The target is adenylate cyclase 1 from Candidatus Venteria ishoeyi.

Target sequence: MALFPGKHPYTTDNAVVAAIGMIQSLQLLNQYRKTHEQFPIYIGIGIHTGPLTLGTIGFEERIESTVIGDTVNVASRVESLTKQYAINIGITESTYQCLNNPDDYLIREIDTVQVKGKAQSLTIYSILDAEPEARKVQFRATLDDYHQALSLYKQRQWQEAVDIFNHIDTLLPGDRMIEIYQERCHSLLEKPPLEGTWTGVTRLTKK

Starting minibinder: DEYIFVSISFEDDEDGEEILRDLMRRTPDPELKKAAEHALIEMSNEPSDDTKKTTIQLFMEADDDRERR

The predicted pose of the binder on its target:
Amino acid sequence: MALFPGKHPYTTDNAVVAAIGMIQSLQLLNQYRKTHEQFPIYIGIGIHTGPLTLGTIGFEERIESTVIGDTVNVASRVESLTKQYAINIGITESTYQCLNNPDDYLIREIDTVQVKGKAQSLTIYSILDAEPEARKVQFRATLDDYHQALSLYKQRQWQEAVDIFNHIDTLLPGDRMIEIYQERCHSLLEKPPLEGTWTGVTRLTKK
Amino acid sequence: DEYIFVSISFEDDEDGEEILRDLMRRTPDPELKKAAEHALIEMSNEPSDDTKKTTIQLFMEADDDRERR
């Protein structure tokens, strides 16, 4: 694994627009591959904005992953989760906060995760602008209910949350995030954690 | 200053080289094109590994209004 530094300053909007364009191009390629009986290609993209670790100074053209450390690997962690969430583009909250106008994009909160052995949590959002138009209509129609359900989930109101997720499922069938949150709500209702020991953070089992 | 970090992975049974070349042709972003070109050079110089996943990581200085006044 190697890092490639860019030569010029770049905006978070530029990075997100580029990612959208890449996924749109992939969809065209996958249509061609389908008509030629080839398997579709999956691409996952993770985007993070933050400080550069001091250990990377002096390796501008090529940076070894062992020098960079965990802080600069946050984008890689987001990218590695994209398949599990069935999304193509994941961004961190820091990247979300740097967007000029987040309302220019179709954005859905995905998860707040914590790597085992790490104190910091990471909130991940998905950029859905590259999805097919019919699917985007479904996302837009359910977005407010989805975020309401997520808020209830974080407040330990899992029955109310799952009731909303069940409703969204009728309008947005086959969405992996709805499936995940339905499963999580059911598990938490069956075995509730002690009060004050759970805040809606998903603990990852791998380092 | 802040930086933008981008990680891109390709999970495919076929050579990631074909994927990168097609994306270079189709994407309008010149920085992403350069990164994909560097990744192609890197892949051609390294032995084939035992995974189907190719990962490209980029970082760029964030343009957060560098003219502080």
């Amino acid at each position: 694994m190697a890092l490639f530094p860019g030569k010029h300053p770049y905006t978070t909007d530029n990075a997100v627009v580029a990612a959208i364009g890449m996924i749109q191009s992939l969809q065209l390629l996958n249509q061609y591959r389908k008509t030629h009986e080839q398997f579709p290609i999956y691409i996952g993209i993770g985007i993070h904005t933050g400080p550069l670790t001091l250990g990377t100074i002096g390796f501008e053209e090529r940076i070894e992953s062992t020098v960079i450390g965990d802080t600069v690997n946050v984008a890689s962690r987001v990218e590695s989760l994209t398949k599990q969430y069935a999304i193509n583009i994941g961004i961190t909250e820091s990247t979300y906060q740097c967007l000029n106008n987040p309302d220019d994009y179709l954005i859905r909160e995905i998860d707040t995760v914590q790597v085992k052995g790490k104190a910091q949590s990471l909130t991940i959002y998905s950029i859905l602008d590259a999805e097919p138009e019919a699917r985007k209509v479904q996302f837009r129609a359910t977005l407010d209910d989805y975020h309401q359900a997520l808020s209830l989930y974080k407040q330990r109101q899992w029955q109310e949350a799952v009731d909303i997720f069940n409703h969204i499922d009728t309008l947005l069938p086959g969405d992996r995030m709805i499936e995940i949150y339905q499963e999580r709500c059911h598990s938490l209702l069956e075995k509730p954690p002690l009060e004050g020991t759970w805040t809606g953070v998903t603990r990852l089992t791998k380092k | 200053d802040e930086y933008i970090f981008v990680s891109i992975s390709f999970e495919d049974d076929e050579d990631g080289e074909e994927i990168l070349r097609d994306l270079m042709r189709r994407t309008p972003d010149p920085e992403l094109k350069k990164a994909a070109e560097h990744a192609l050079i890197e892949m051609s110089n390294e032995p084939s590994d035992d995974t189907k996943k190719t990962t490209i990581q980029l970082f760029m200085e964030a343009d957060d209004d560098r003219e502080r006044r």

Every structure and outcome here was computed rather than measured, so all statements about binding are predictions.

The first trial changed the binder's Ser9 to Tyr and Arg66 to Asp. Ser9, in the first strand, paired its backbone with the target's Gly44 and hydrogen-bonded to Glu79, while Arg66 had no lasting partner. The binder with both mutations was predicted to fall far short of the starting design, which remained the working design. It could not be placed reliably on the target, leaving no contacts to show which mutation was responsible.

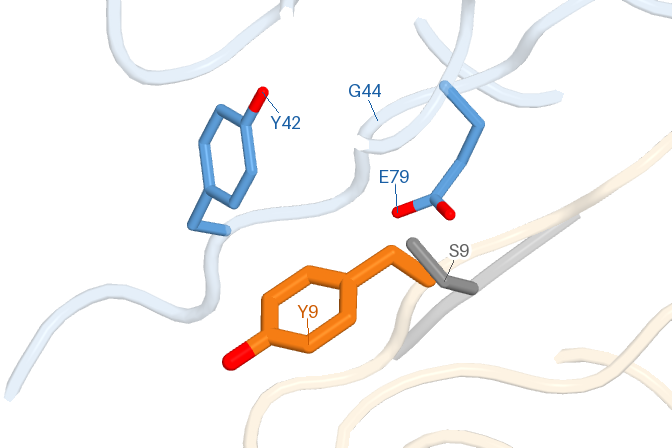
Ser9 to Tyr beside the target's Tyr42, Gly44 and Glu79, with the old side chain gray, the new one orange and target residues blue. The close-ups each come from a single predicted structure, whose polar contacts are dashed; the text follows the consensus of the predictions, so the two can differ.

Next came Ile19 to Val and Leu32 to Gly. Ile19, in the first helix, rested against the target's Ile41 and Ile43, and Leu32, in the second, against its Met22. If tested, this variant should come out behind the working design. No dependable bound structure emerged. Both mutations removed nonpolar bulk, and glycine tends to loosen helices, so either could have hurt.

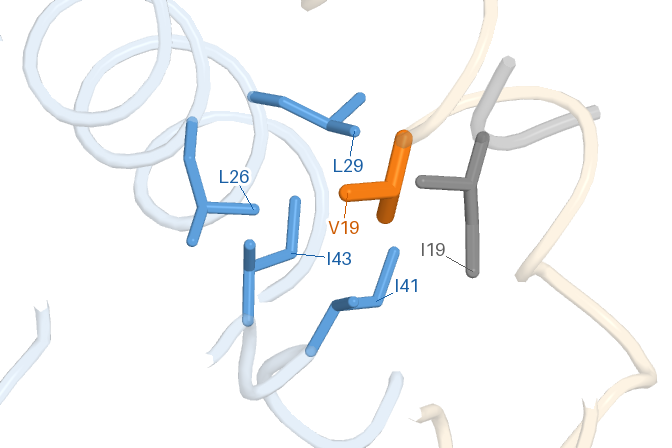
Ile19 to Val, overlaid on the earlier pose, near the target's Leu26, Ile41 and Ile43.

The third trial paired Val6 to Gln with Arg26 to Tyr. Val6 lay in the first strand against the target's Ile47, and Arg26 in the first helix against its Ser25. With these included, the binder was expected to underperform the working design badly. Its position on the target was uncertain. A polar glutamine may have been a poor neighbor for Ile47, though the arginine's replacement could also have mattered.

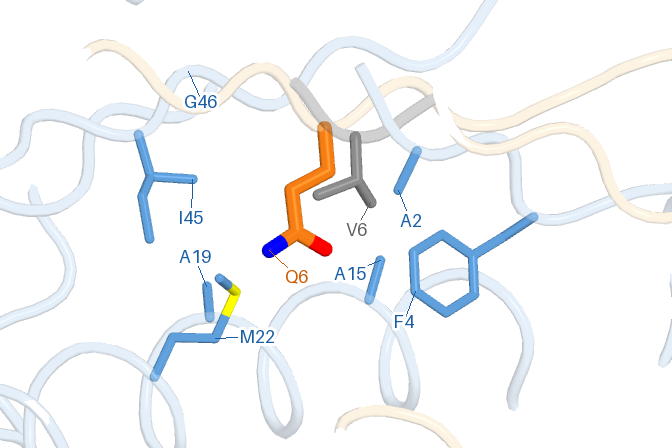
Val6 to Gln among the target's Ala15, Ala19, Met22 and Ile45.

Asp22 to Val and Asp63 to Leu followed. Asp22, in the first helix, only grazed the target's Leu29, while the loop residue Asp63 touched its Pro9 and bonded to Tyr10 through the backbone. This binder was predicted to trail the working design by a wide margin. Again there was no trustworthy placement, and the old contacts offered no clear explanation.

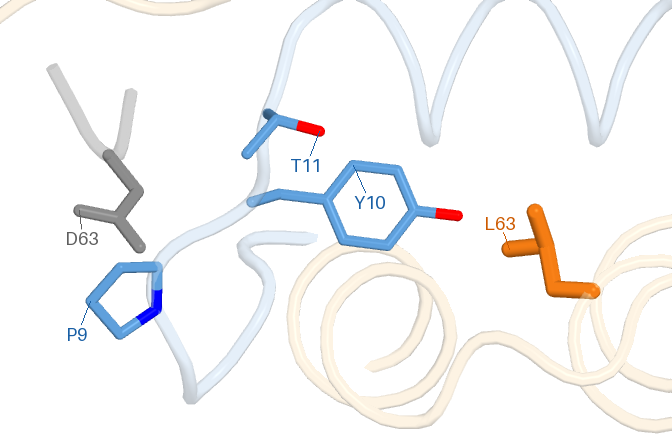
Asp63 to Leu, overlaid on the earlier pose, by the target's Pro9, Tyr10 and Thr11.

The fifth trial made Asp1 to Ser and Phe5 to Val. Asp1 brushed the target's Pro51. Phe5 paired its backbone with the target's His48 and set its ring against Leu52 and Val72. In a test, this variant should come out ahead, and it became the working design.

The binder shifted on the target. Ser1 gained a backbone hydrogen bond to the target's Leu52, and Val5 kept the His48 pairing while meeting Ala75. In the binder's first helix, Ile19 reached the target's Met22 and Asp22 bonded to its Ser25. A compact valine, well suited to strands, may have let the binder settle better, although Ser1 could share the credit.

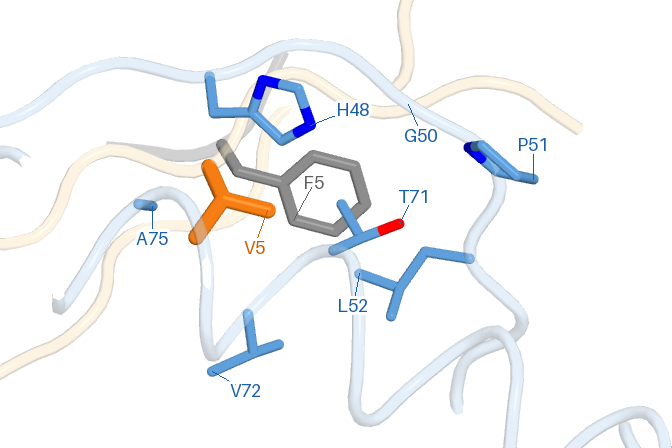
Phe5 to Val near the target's His48, Leu52, Val72 and Ala75.

Ser9 to Tyr then returned, this time with Asp15 to Ser. Ser9 still bonded to the target's Gly44 and Glu79, and Asp15, in the first helix, touched its Ile41. With this pair included, the binder was predicted to outbind the working design, and both mutations were carried forward.

Tyr9 kept the backbone pairing and lay against the target's Tyr42 and Glu79, while Ser15 stayed on Ile41. The binder's Glu11 regained a backbone bond to Tyr42 that the previous step had lost, though its Lys53 gave up a salt bridge to Glu79. The ring plausibly helped secure this end of the strand. Its different showing in the first trial could reflect the accompanying mutation or the earlier background.

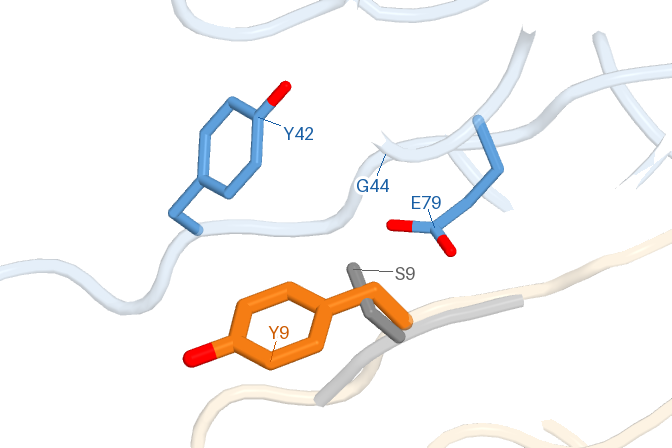
Ser9 to Tyr with the target's Tyr42, Gly44 and Glu79.

The seventh trial combined Phe59 to Ile with Ala62 to Met. Phe59, in the second strand, sat against the target's Leu52, Val67 and Val72, while Ala62, in the following loop, had no regular contact. The binder with these mutations was predicted to outbind the working design and took its place.

Ile59 held on to the target's Leu52 and Val67, and Met62 reached its Cys98. The binder's Leu23 and Arg26 also picked up the target's Phe4, although Ser1 lost its backbone bond. Isoleucine apparently sufficed for the nonpolar patch while methionine's length added a contact, but their effects were not separated.

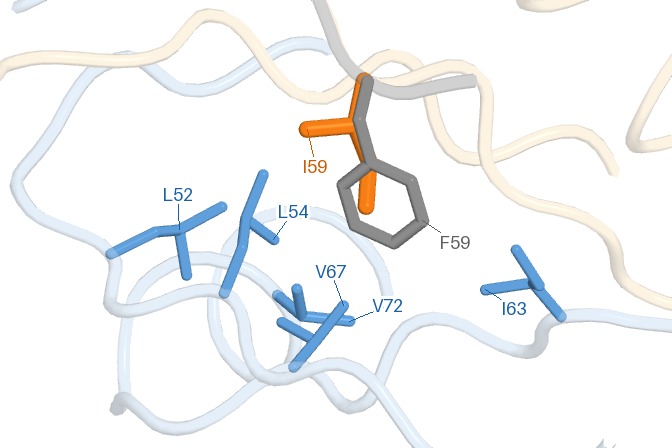
Phe59 to Ile beside the target's Leu52, Val67 and Val72.

Next were Asp22 to Arg and Met60 to Leu. Asp22 hydrogen-bonded to the target's Ser25, and Met60, in the second strand, skimmed its Thr11 and Ala15. If tested, this variant should finish about level with the working design, which was retained. Arg22 only brushed Ser25, while Leu60 sat more firmly against Thr11. Either the hydrogen bond mattered little or small gains and losses cancelled.

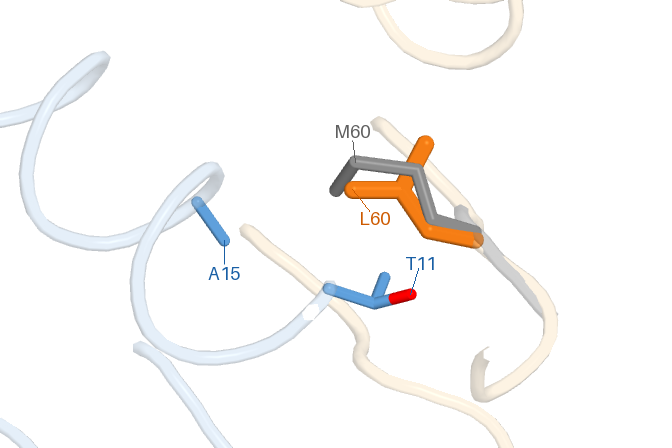
Met60 to Leu near the target's Thr11 and Ala15.

The ninth trial changed Glu2 to Asp and Leu32 to Glu. Glu2 lay against the target's Gly50, and Leu32 now covered its Asn14 and Ala18. Carrying both, the binder was expected to underperform the working design by a long way. Asp2 kept its contact, but Glu32 hardly met the target, and the binder's Leu23 and Arg26 lost the target's Phe4. The likelier culprit was a charge facing alanines, which offer nothing to compensate for the water it must shed.

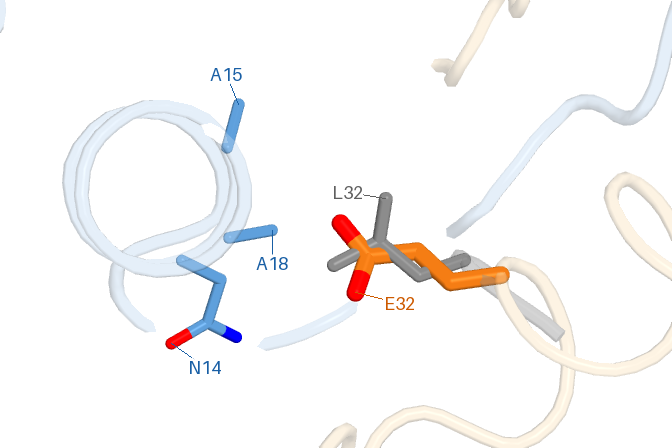
Leu32 to Glu facing the target's Asn14, Ala15 and Ala18.

Ile8 to Val was then paired with Ile19 to Met. Ile8, in the first strand, touched the target's Met22 and Ile45, and Ile19 nestled among its Met22, Leu26 and Ile43. This binder was predicted to underperform the working design. Both new residues lost the target's Met22, as did the binder's Leu23. A shorter side chain beside an unbranched, flexible one probably filled this hydrophobic site less well.

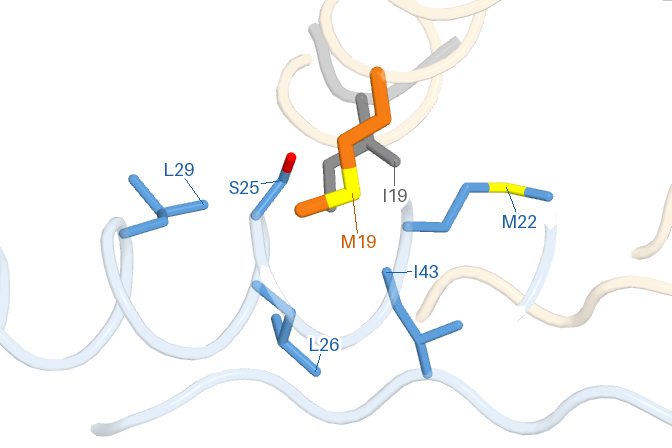
Ile19 to Met among the target's Met22, Leu26 and Ile43.

The eleventh trial again made Ile8 to Val, now with Ile19 to Val, altering the same contacts around the target's Met22. Tested against the working design, this variant should come out behind. Val8 kept both its partners, but Val19 reached only the target's Ile43. Every replacement of Ile19 had accompanied a predicted decline, suggesting that its size and shape mattered, though it was never changed alone.

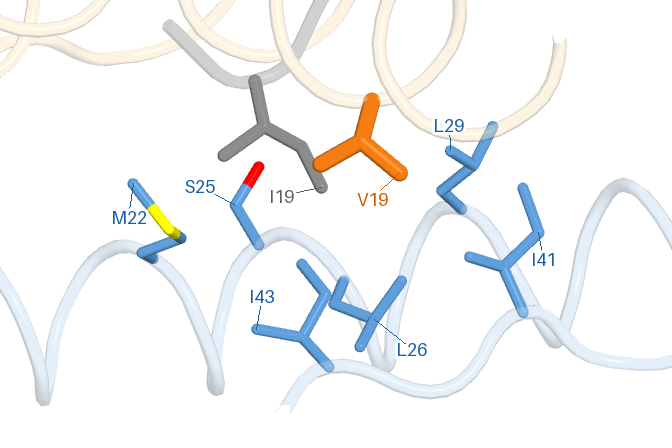
Ile19 to Val near the target's Met22, Leu26 and Ile43.

Ser7 to Phe and Glu11 to Thr came next. Ser7 paired its backbone with the target's Gly46 and sat close to Ala75 and Glu79. Glu11, just past the first strand, touched and hydrogen-bonded to the target's Tyr42. With these mutations present, the binder was predicted to fall far below the working design, and no reliable complex resulted. Phenylalanine may have crowded the target helix bearing Ala75, or threonine may have weakened the hold on Tyr42.

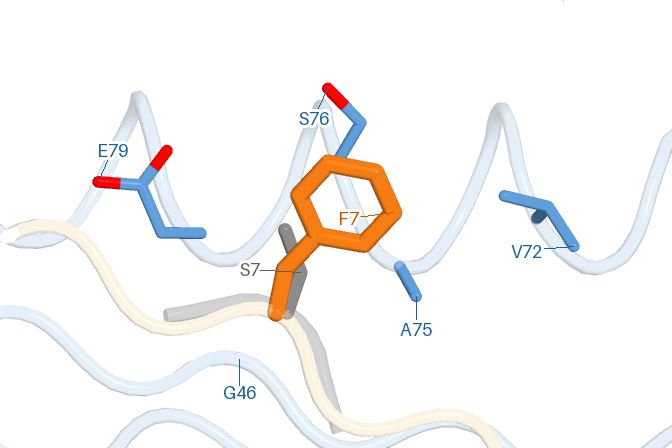
Ser7 to Phe by the target's Gly46, Ala75, Ser76 and Glu79.

The thirteenth trial made Glu11 to Tyr and Asp63 to Tyr. Glu11 held the target's Tyr42, while Asp63 by now only grazed its Thr11. The binder with both tyrosines was predicted to underperform the working design severely, and its placement was unresolved. Each position had now featured in two large setbacks, so either acidic residue might have been important, with Glu11's bonds giving it the clearer case.

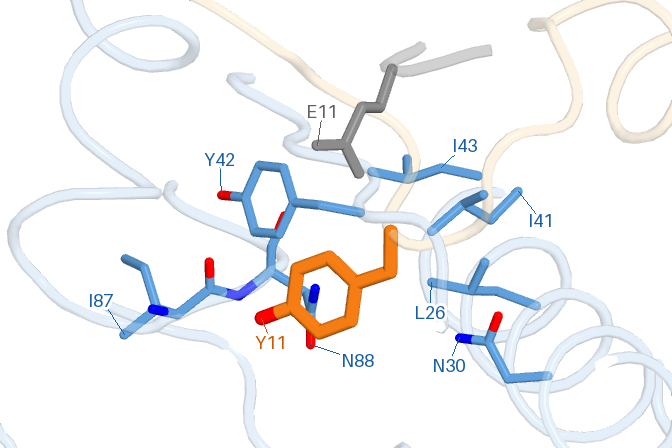
Glu11 to Tyr, overlaid on the earlier pose, near the target's Ile41, Tyr42 and Ile43.

Then came Ile4 to Thr and Arg26 to Gln. Ile4, in the first strand, rested on the target's Thr11 and Thr12, and Arg26 lay along its Leu3 and Phe4. If tested, this pair should come out behind the working design. Thr4 hydrogen-bonded to the target's Thr12 and Thr49 but left Thr11, and Gln26 found no stable partner. The new bonds apparently did not repay the lost packing, including that of arginine's long side chain.

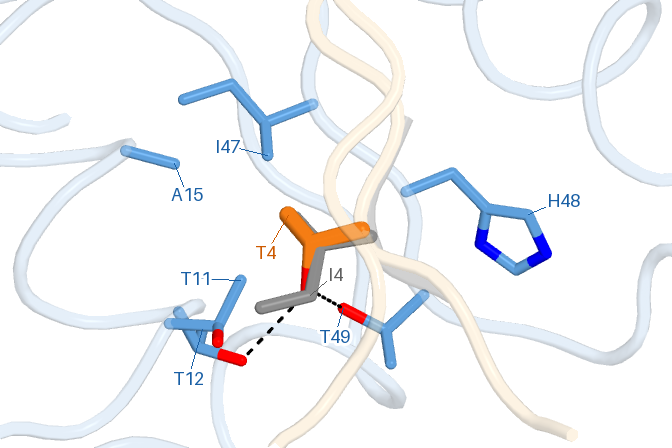
Ile4 to Thr beside the target's Thr11, Thr12 and Thr49.

The fifteenth trial changed Glu2 to Arg and Ile4 to Val, residues that touched the target's Gly50 and its Thr11 and Thr12, respectively. With both included, the binder was expected to track the working design closely, and neither was adopted. Both new residues kept those contacts. Valine seemed sufficient at position 4, and the tolerated charge reversal at position 2 strengthened the suspicion that Leu32 to Glu had caused the ninth trial's drop.

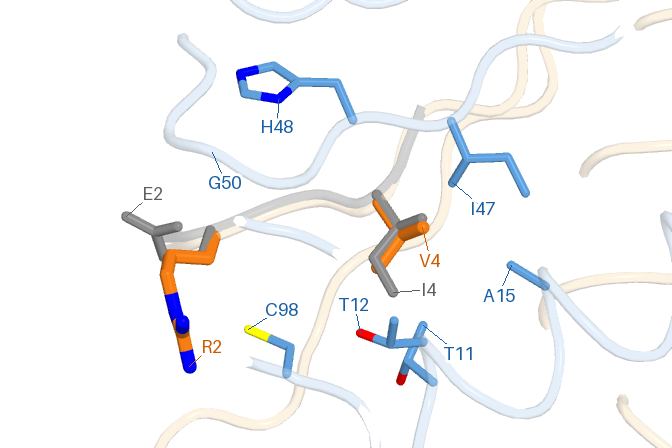
Ile4 to Val and Glu2 to Arg, with the target's Thr11, Thr12 and Gly50.

Pro30 to Phe and Glu61 to Arg followed. Pro30, at the start of the second helix, brushed the target's Lys7, and Glu61, in the second strand, brushed its Thr11. This binder was predicted to roughly match the working design, which stayed in place. Phe30 made no lasting contact and Arg61 remained marginal, so both positions were probably too peripheral to matter much.

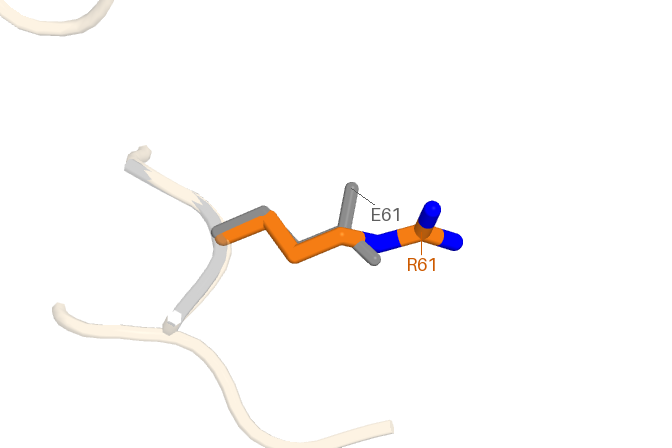
Glu61 to Arg, with no target residue close enough to be drawn.

The seventeenth trial made Tyr3 to Gln and Asn45 to His. Tyr3 paired its backbone with the target's Gly50 and leaned on Leu52 and Leu54, while Asn45, in the second helix, had no regular partner. In a test, this variant should come out about even, so the working design stood. His45 likewise stayed clear of the target. Gln3 kept the target's Gly50 and Leu52, and bonded to Thr53 and the backbone of Pro51, perhaps making up for the loss of Leu54.

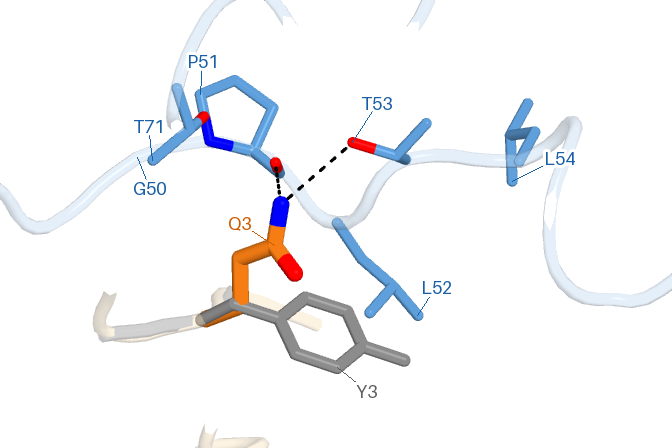
Tyr3 to Gln near the target's Gly50, Pro51, Leu52, Thr53 and Leu54.

Val6 to Ala was then combined with Arg26 to Met. Val6 sat against the target's Ile47, and Arg26 against its Leu3 and Phe4. With these included, the binder was predicted to lag far behind the working design. It shifted on the target, with Ala6 scarcely reaching Ile47 and Met26 lying against Leu29 instead. Alanine probably left a gap beside the strand, and losing the arginine may have loosened the hold on the target's N-terminal segment.

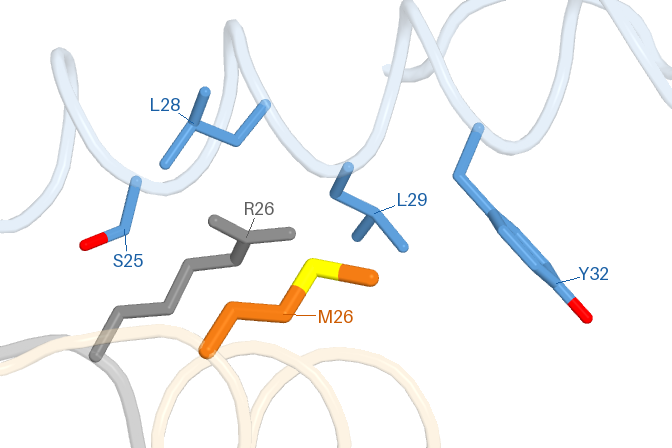
Arg26 to Met, with the old binder overlaid on the new pose, near the target's Ser25, Leu28, Leu29 and Tyr32.

The best design overall came from the seventh trial. It carried Asp1 to Ser, Phe5 to Val, Ser9 to Tyr, Asp15 to Ser, Phe59 to Ile and Ala62 to Met, and was predicted to bind far better than the start, with a confidently modelled interface.

Final sequence: SEYIVVSIYFEDDESGEEILRDLMRRTPDPELKKAAEHALIEMSNEPSDDTKKTTIQLIMEMDDDRERR

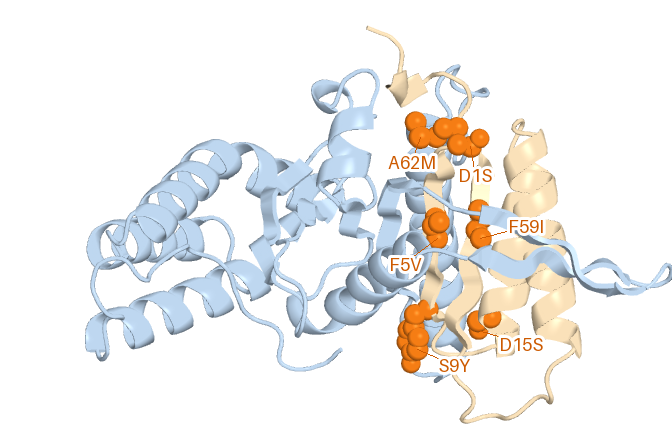
The final complex, with the target pale blue, the binder pale orange and side chains that differ from the start as orange spheres.

For this target, the predictions favor a binder strand that pairs through positions 3, 5, 7, 9 and 11 with the target's backbone from Gly50 to Tyr42. Along it, they favor compact residues at 5 and 7 facing the target's Ala75, and tyrosine at 9 and glutamate at 11 beside its Tyr42. Branched nonpolar side chains suit binder positions 4, 6 and 8.

Elsewhere on the binder, the favored residues are Ile19 against the target's Met22, Leu26 and Ile43, Leu23 and Arg26 against its Phe4, and Leu32 over its Ala18. Ile59 covers the target's Leu52 and Val67, and Met62 extends to its Cys98. Binder positions 2, 3, 30, 45, 60 and 61 appear more forgiving.

Because mutations came in pairs, individual preferences remain inferences. With that caveat, the predictions argue against a bulky ring at 7, a polar or tiny residue at 6, glycine or glutamate at 32, and replacing Glu11, Ile19, Arg26 or Asp63.